User: A leucine in the loop that opens the target's chain lies at the edge of a site made of loops, helices and strands. The target is a DUF806 family protein, possibly just one domain of it, and the binder is a 66-residue helical minibinder.

Target sequence: MIELPVISVRKLIVAANFDWVDQGNIVTSVLPADIDESVTSILLRDASSEGLAMHGDNMPHALAARVEVQIFFKKDLDVNPLGCKLLAMNMLSQNGWLVDTDRPLSADPDTGQFTATFYVKKKIIY

Starting binder: DLYARLFFLYQRINRINRRYIEEVEKAAAGGNPDAYRYYRRKARRASRVLERIINRLEELQDEMQQ

Here is the predicted structure of the unmutated complex.
């Protein structure tokens, strides 16, 4: 049984129990524009390039899983955003999700809200 | 089986929703309020469907683990 990449990554982030993000703010199905700026949130989106690995034939298949991880830091910032980003990247790497793309921290010019974005990948053989 | 159908349905809807989100960003940058409202509504509906699929997949996984 193949788990959705976003479910796999969400479980790892929840299990890491970072003190700078509440479990209820690790989400997979909200728009960035709808993120609550008063809390830190982690938004996970499936960024896999192929879904065809789930064909029902008898051949072994691999899923080239890719997940976009976005951390929206609360407006009233009380943590080091780069430090938090590195903690999340390192934890996922230690659990077999390798960083594929890393983007510089961004700040909203109007609100000053920091956002960290990176991509992780894993080849899932089944 | 139901798990496989939901897995592939999620991936199909997710690809469509990524396009909706791109159109929202494009409309915001271009100052097109009608397109912004249209695609934001589409993206919100798709996102709610995706959330339900994820919840159902997690339930099915838990049932299989018992």
């Amino acid at each position: 049984m193949i788990e959705l990449p976003v479910i796999s990554v969400r479980k790892l982030i929840v299990a890491a129990n970072f003190d700078w993000v509440d479990q209820g703010n690790i989400v997979t199905s909200v728009l960035p524009a709808d993120i609550d700026e008063s809390v830190t949130s982690i938004l996970l989106r499936d960024a896999s390039s192929e879904g065809l690995a789930m064909h029902g034939d008898n051949m072994p298949h691999a899923l080239a899983a890719r997940v976009e991880v976005q951390i929206f830091f609360k407006k009233d910032l009380d943590v080091n955003p780069l430090g938090c980003k590195l903690l999340a990247m390192n934890m996922l790497s230690q659990n077999g999700w390798l960083v594929d793309t890393d983007r510089p921290l961004s700040a909203d010019p109007d609100t000053g809200q920091f956002t960290a974005t990176f991509y992780v990948k894993k080849k899932i053989i089944y | 089986d139901l798990y496989a159908r939901l897995f592939f349905l999620y991936q199909r809807i997710n690809r469509i929703n990524r396009r909706y989100i791109e159109e929202v960003e494009k409309a915001a940058a271009g100052g097109n309020p009608d397109a912004y409202r249209y695609y934001r509504r589409k993206a919100r509906r798709a996102s709610r469907v995706l959330e339900r699929i994820i919840n159902r997949l997690e339930e099915l996984q838990d049932e299989m683990q018992q």

How do the two fit together?

Reply: The binder's first helix meets that leucine, the target's Leu4, along with Ile2, Asp46 and Met54. Its second helix runs past the target's Met1, Ile7, Ser29 and Leu31. All structures and binding changes here are computed, and none is confirmed by measurement. Each variant is compared with the template, the best design so far.

User: How would binding shift if the binder took on Ser47→Gln?

Reply: It would likely weaken. Ser47, in the second helix, rests against the target's Ser29. Glutamine also reaches Val30 and Leu31, hydrogen bonding to the latter's backbone, but binder Tyr3 loses its packing on target Ile2, and binder Glu51 on Ser29. The longer side chain may nudge the binder out of place.

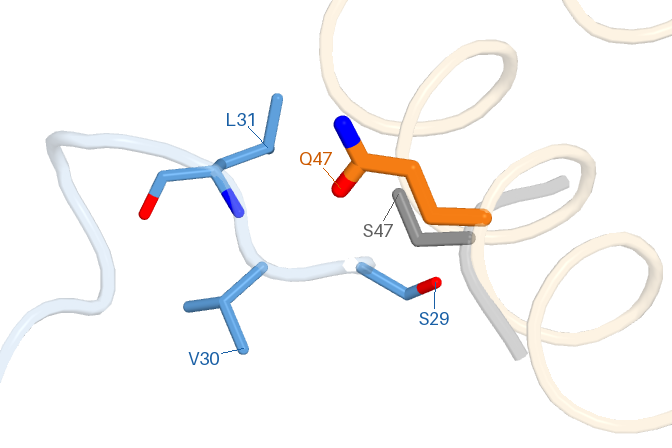
Ser47→Gln beside target Ser29, Val30 and Leu31, with the old side chain gray, the new one orange and target residues blue. In every panel, a dashed line is a polar contact in that particular model; some don't hold up in repeat predictions, and the text doesn't count them.

User: Explain what Gln11→Glu together with Ser47→Gln does to binding.

Reply: The pair is predicted to impair it severely. No reliable pose emerges, so the new contacts are unknown. Gln11, in the first helix, only grazes the target's Asp46 and Leu63. Since Ser47→Gln alone costs less, the glutamate probably adds harm, perhaps by putting negative charge near Asp46.

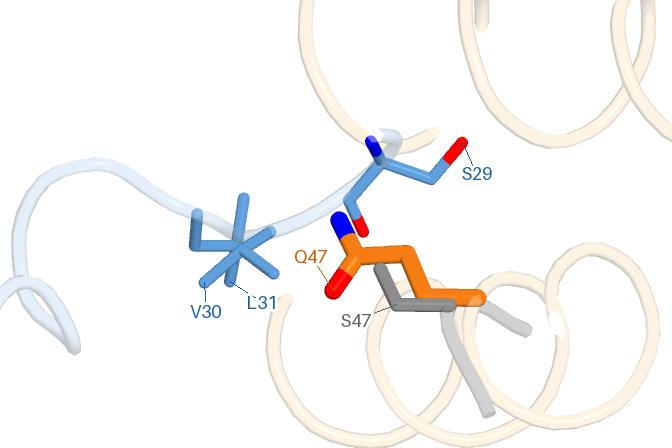
Ser47→Gln with target Ser29, Val30 and Leu31.

User: True or false: the variant with Asn14→Lys and Ile54→Gln binds less tightly than the template.

Reply: True, as predicted, though its pose is uncertain. In the template, Asn14 hydrogen bonds to the backbone of target Asp46, and Ile54 packs against target Ile7 and Thr28. Lysine could disrupt the bond, and polar glutamine could spoil the packing, but their effects can't be separated.

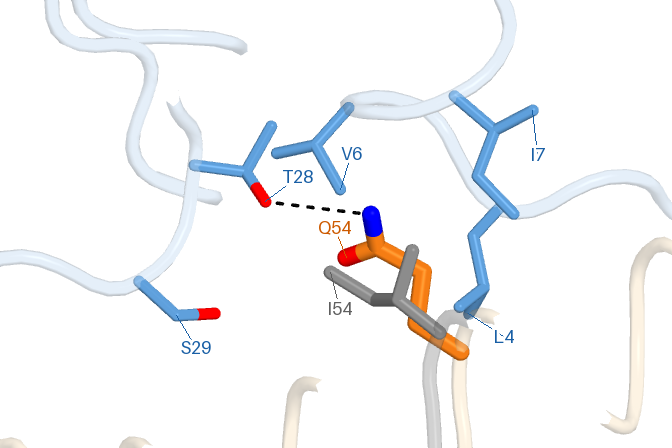
Ile54→Gln among target Leu4, Val6, Ile7, Thr28 and Ser29.

User: How would binding shift with Phe7→Tyr and Ala28→Lys?

Reply: It would probably strengthen, and this variant becomes the template. Tyrosine keeps the phenylalanine's packing on target Ile2 and Leu4, adds Glu3 and Leu52, and hydrogen bonds to the Glu3 backbone. Binder Gln11 also settles against target Gly51. Position 28 makes no lasting target contact with either side chain, so tyrosine is the likelier cause, though it isn't tested alone.

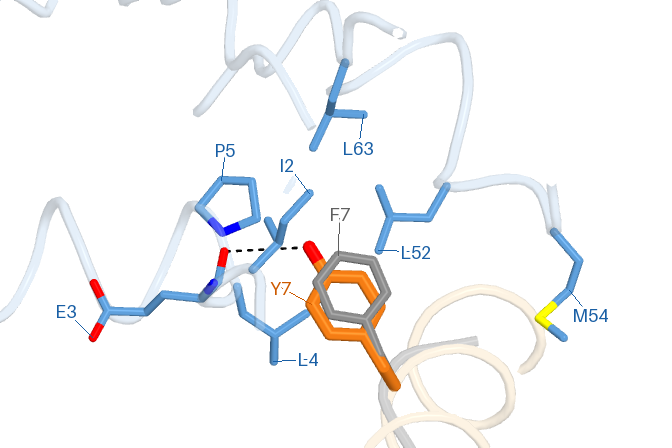
Phe7→Tyr near target Ile2, Glu3, Leu4 and Leu52.

User: Explain what Arg40→Lys does.

Reply: It leaves predicted binding about unchanged, so the template stays. Arg40, in the second helix, now only brushes the target's Leu31 and Asp34. Lysine keeps the positive charge and touches those residues, plus Ala33, just as lightly.

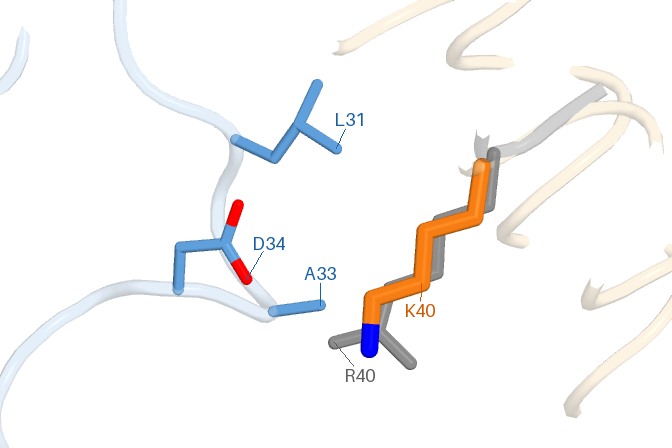
Arg40→Lys beside target Leu31, Ala33 and Asp34.

User: True or false: Tyr7→Phe with Arg18→Phe binds less tightly than the template.

Reply: True, and the predicted loss is large. Without its hydroxyl, residue 7 keeps target Ile2 and Leu4 but loses Leu52 and its contact with Glu3, hydrogen bond included. Phe18 lies against target Asp46 and Ala47, giving up the arginine's bond to the Ser48 backbone. Contacts also shift elsewhere in both directions. Each mutation removes a polar anchor, so either could be responsible.

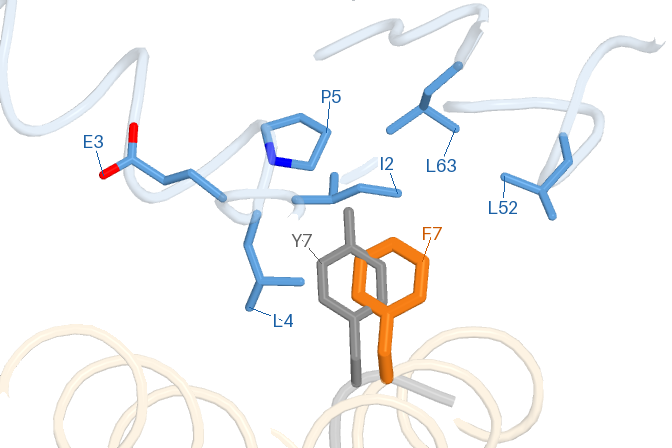
Tyr7→Phe near target Ile2, Glu3, Leu4 and Leu52.

User: How would binding shift with Tyr7→Val?

Reply: It would likely weaken. Valine retains only Leu52 of the tyrosine's target partners, losing Ile2, Glu3 and Leu4, and binder Gln61 stops packing on Glu3. A short, branched side chain apparently can't span the gap between these two target loops.

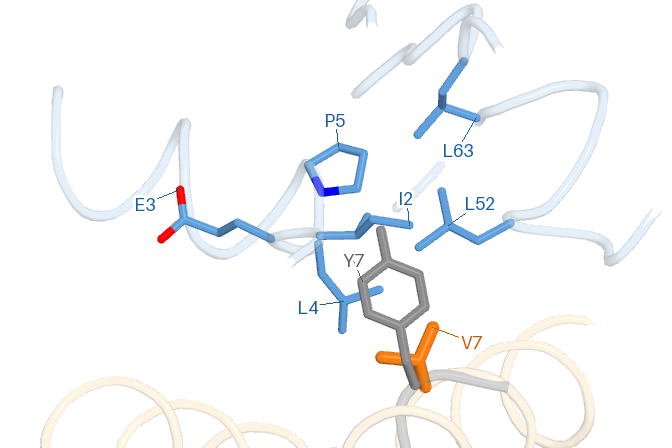
Tyr7→Val near target Ile2, Glu3, Leu4 and Leu52.

User: Explain what Gln61→Tyr does.

Reply: It enhances predicted binding and joins the template. Gln61, late in the second helix, packs on target Met1 and Glu3 and hydrogen bonds to Glu3. Tyrosine gives up that bond but covers Ile2 as well. Binder Tyr10 gains a hydrogen bond to target Asp46, and binder Ile54 reaches Leu4. The broader packing seems to outweigh the costs: binder Tyr7 no longer packs on Glu3, binder Glu58 loses a salt bridge to target Arg10, and binder Asp62 comes near the like-charged Glu3.

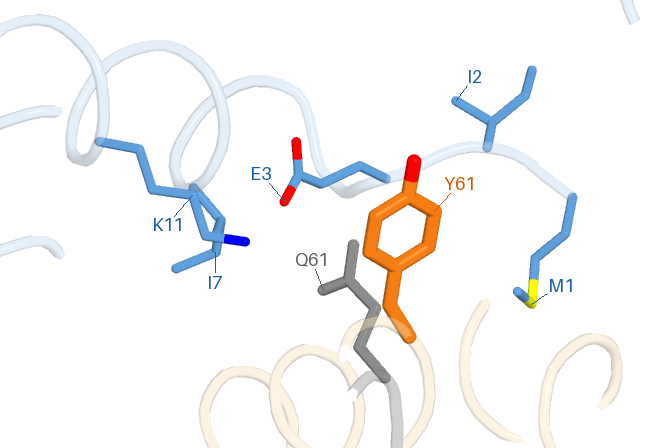
Gln61→Tyr beside target Met1, Ile2 and Glu3.

User: True or false: Tyr7→Trp with Tyr61→Leu binds less tightly than the template.

Reply: True, by a wide predicted margin, and with no trustworthy pose. In the template, Tyr7 sits against target Leu4 and Leu52, while Tyr61 covers Met1 through Glu3. Tryptophan may be too bulky, or leucine may cover too little, but this variant can't say which.

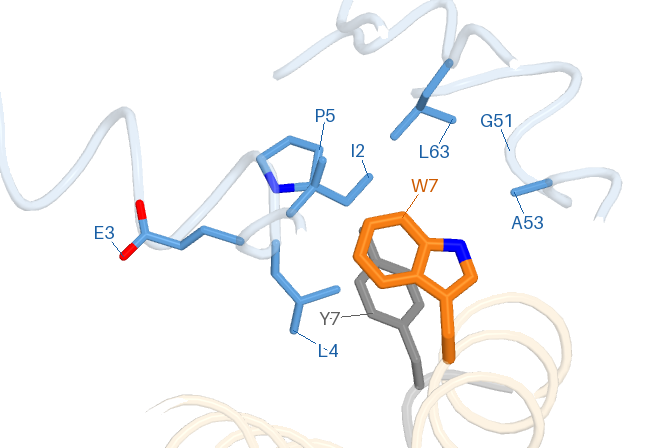
Tyr7→Trp among target Ile2, Glu3, Leu4, Gly51 and Ala53.

User: How would binding shift with Tyr10→Trp?

Reply: It would probably strengthen, making this the new template. Both rings pack on target Leu4 and Asp46 from the first helix. Tryptophan drops the tyrosine's hydrogen bond to Asp46, but binder Asn14 now bonds to that aspartate and binder Arg18 forms a salt bridge with it. The larger ring may cover Leu4 better while freeing the carboxylate for those partners.

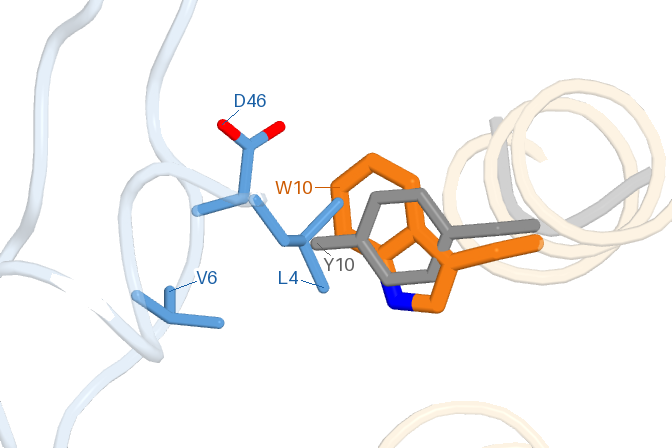
Tyr10→Trp with target Leu4, Val6 and Asp46.

User: Explain what Ile21→Val does.

Reply: It impairs predicted binding. Ile21, farther along the first helix, packs on target Leu31 and Arg45, and valine, a carbon shorter, hardly reaches either. Binder Tyr7 also loses target Ile2, and binder Phe8 loses Leu52 and Ala53, suggesting that the helix shifts on this template.

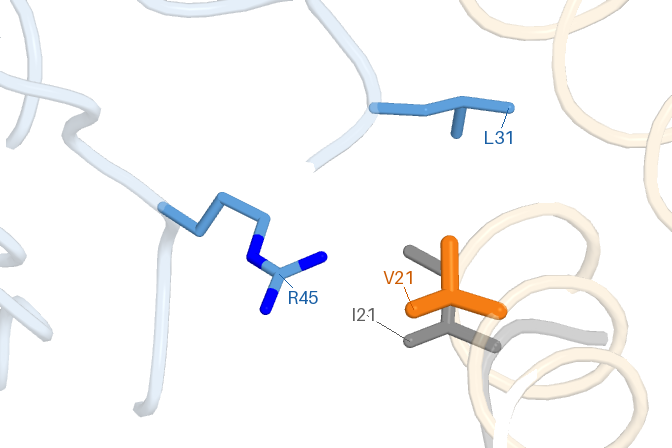
Ile21→Val beside target Leu31 and Arg45.

User: True or false: Phe8→Pro binds less tightly than the template.

Reply: True, and the predicted drop is steep. Phe8 lies across the target's Leu52, Ala53 and Met54, whereas proline holds no stable contact. Binder Tyr7 and Gln11 also lose their hold on that loop. Proline removes the hydrophobic ring and, lacking a backbone amide hydrogen, probably distorts the helix too.

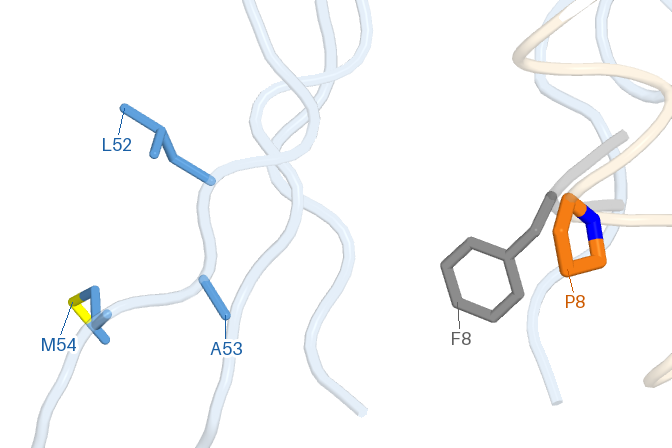
Phe8→Pro beside target Leu52, Ala53 and Met54.

User: How would binding shift with Arg40→Val and Glu51→Gln?

Reply: It would probably strengthen, and both mutations enter the template. Glu51, in the second helix, simply packs on target Ser29. Glutamine keeps that contact and hydrogen bonds to Thr28 and the Ser29 backbone, plausibly because its amide can donate bonds where a carboxylate can't. Position 40 stays marginal, skimming target Leu31. Meanwhile binder Ile21 loses Leu31, and binder Met64 loses target Met1. The contacts point to Gln51, but neither mutation is isolated.

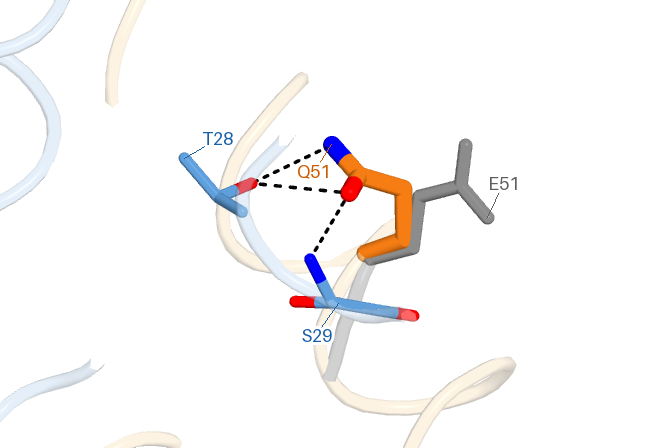
Glu51→Gln with target Thr28 and Ser29.

User: Explain what Phe8→Tyr does.

Reply: It leaves predicted binding essentially unchanged, so Phe8 stays. Tyrosine preserves the packing on target Leu52, Ala53 and Met54 and also touches Met1. The shared ring seems to do the work, with the hydroxyl merely tolerated.

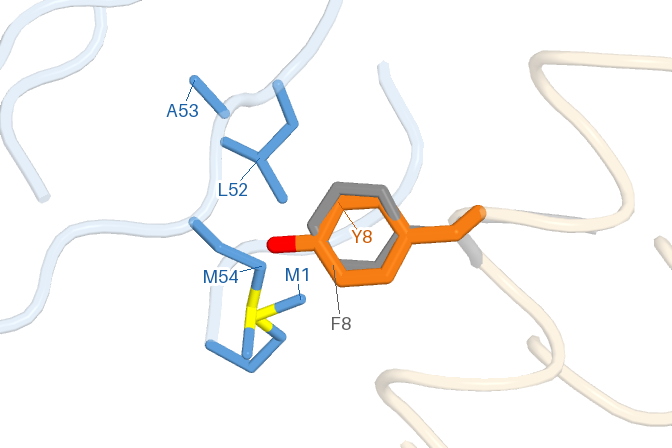
Phe8→Tyr near target Met1, Leu52, Ala53 and Met54.

User: True or false: Ile21→Val on the current template binds less tightly.

Reply: False; predicted binding is roughly equal, and Ile21 stays. The isoleucine now packs only on target Arg45, which valine just grazes. With the Leu31 contact already gone, shortening the side chain may cost less than it did before.

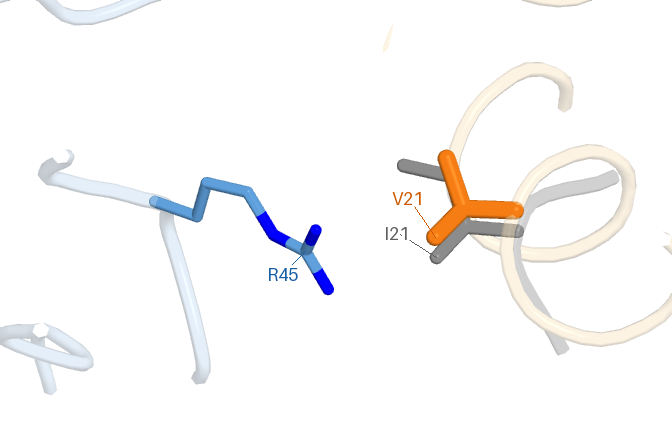
Ile21→Val beside target Arg45.

User: How would binding shift with Tyr3→Leu and Gln51→His?

Reply: It would likely weaken sharply, with no dependable pose to inspect. In the template, Tyr3 packs on target Met1 and hydrogen bonds to the Ile2 backbone, while Gln51 bonds to target Thr28 and Ser29. Leucine's side chain can't hydrogen bond, and histidine may not match glutamine's reach, so either could be at fault.

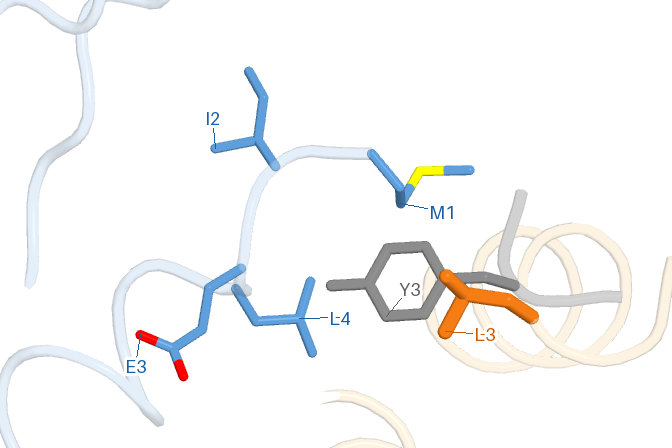
Tyr3→Leu near target Met1, Ile2, Glu3 and Leu4.

User: Explain what Ala4→Val does.

Reply: It leaves predicted binding about where it is, and alanine stays. Binder Ala4, early in the first helix, scarcely touches target Met1, while valine packs against it. That brings no clear gain, perhaps because the end of a chain tends to be mobile.

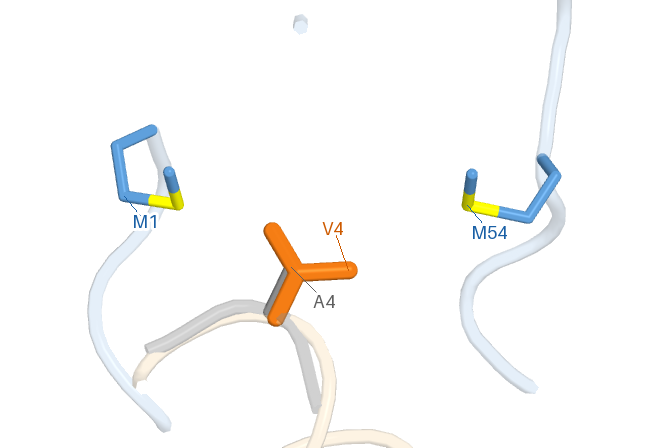
Ala4→Val with target Met1 and Met54.

User: True or false: Trp10→Lys binds less tightly than the template.

Reply: True, far less tightly in the prediction. Lysine forms a salt bridge with target Asp46 but abandons the ring's packing on it and on Leu4. Binder Tyr7 loses target Ile2, and binder Gln11 loses Gly51 and its bond to the Leu52 backbone. Packing gained elsewhere, on target Met1 and Leu31, doesn't compensate. Aromatic coverage appears to matter more here than matching charge.

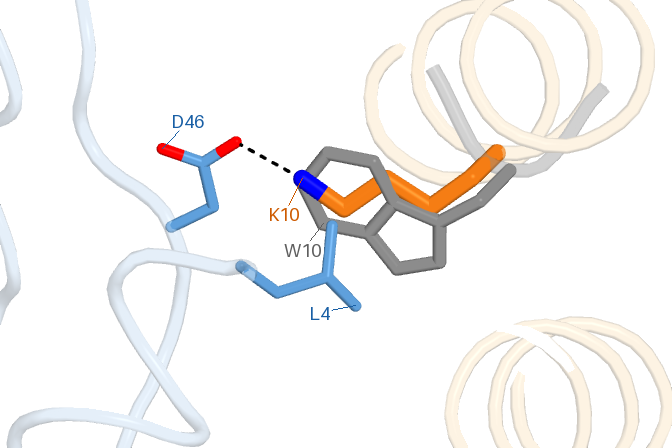
Trp10→Lys beside target Leu4 and Asp46.

User: Which design comes out best overall?

Reply: It is the one carrying Phe7→Tyr, Tyr10→Trp, Ala28→Lys, Arg40→Val, Glu51→Gln and Gln61→Tyr. It is predicted to bind far better than the starting binder, and its interface is modelled with confidence.

Final binder: DLYARLYFLWQRINRINRRYIEEVEKAKAGGNPDAYRYYVRKARRASRVLQRIINRLEELYDEMQQ

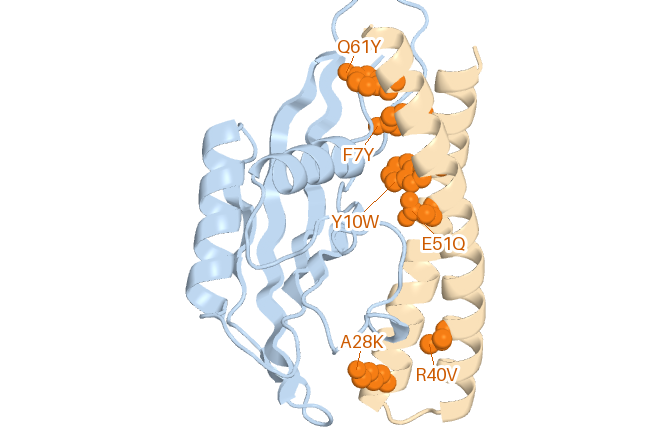
The whole final complex, with the target pale blue, the binder pale orange and side chains that differ from the start as orange spheres.

User: What does this target want from a binder?

Reply: The predictions favor aromatic rings over the target's opening loop and its Leu52 to Met54 loop. On the binder, that means tyrosine at 7 spanning the two, phenylalanine or tyrosine at 8, tryptophan at 10 against target Leu4, and tyrosine at 61 over target Ile2 and Glu3. Binder Tyr3, Ile54 and Leu57 add packing in the same region.

Around the rings, the favored design places polar partners. Binder Asn14 and Arg18 engage target Asp46, binder Gln11 bonds to the Leu52 backbone, and binder Gln51 bonds to Thr28 and Ser29. Binder Arg44 and Asp62 form salt bridges with target Asp34 and Lys11, respectively. Support for these polar positions comes from contacts and paired mutations, so it is less direct.

Binder positions 4 and 40 look tolerant, while isoleucine is the safer choice at 21. The predictions argue against valine at 7, proline at 8, lysine at 10, glutamine at 47 and probably glutamate at 11. A new hydrogen bond or salt bridge is unlikely to help if it costs the packing around it.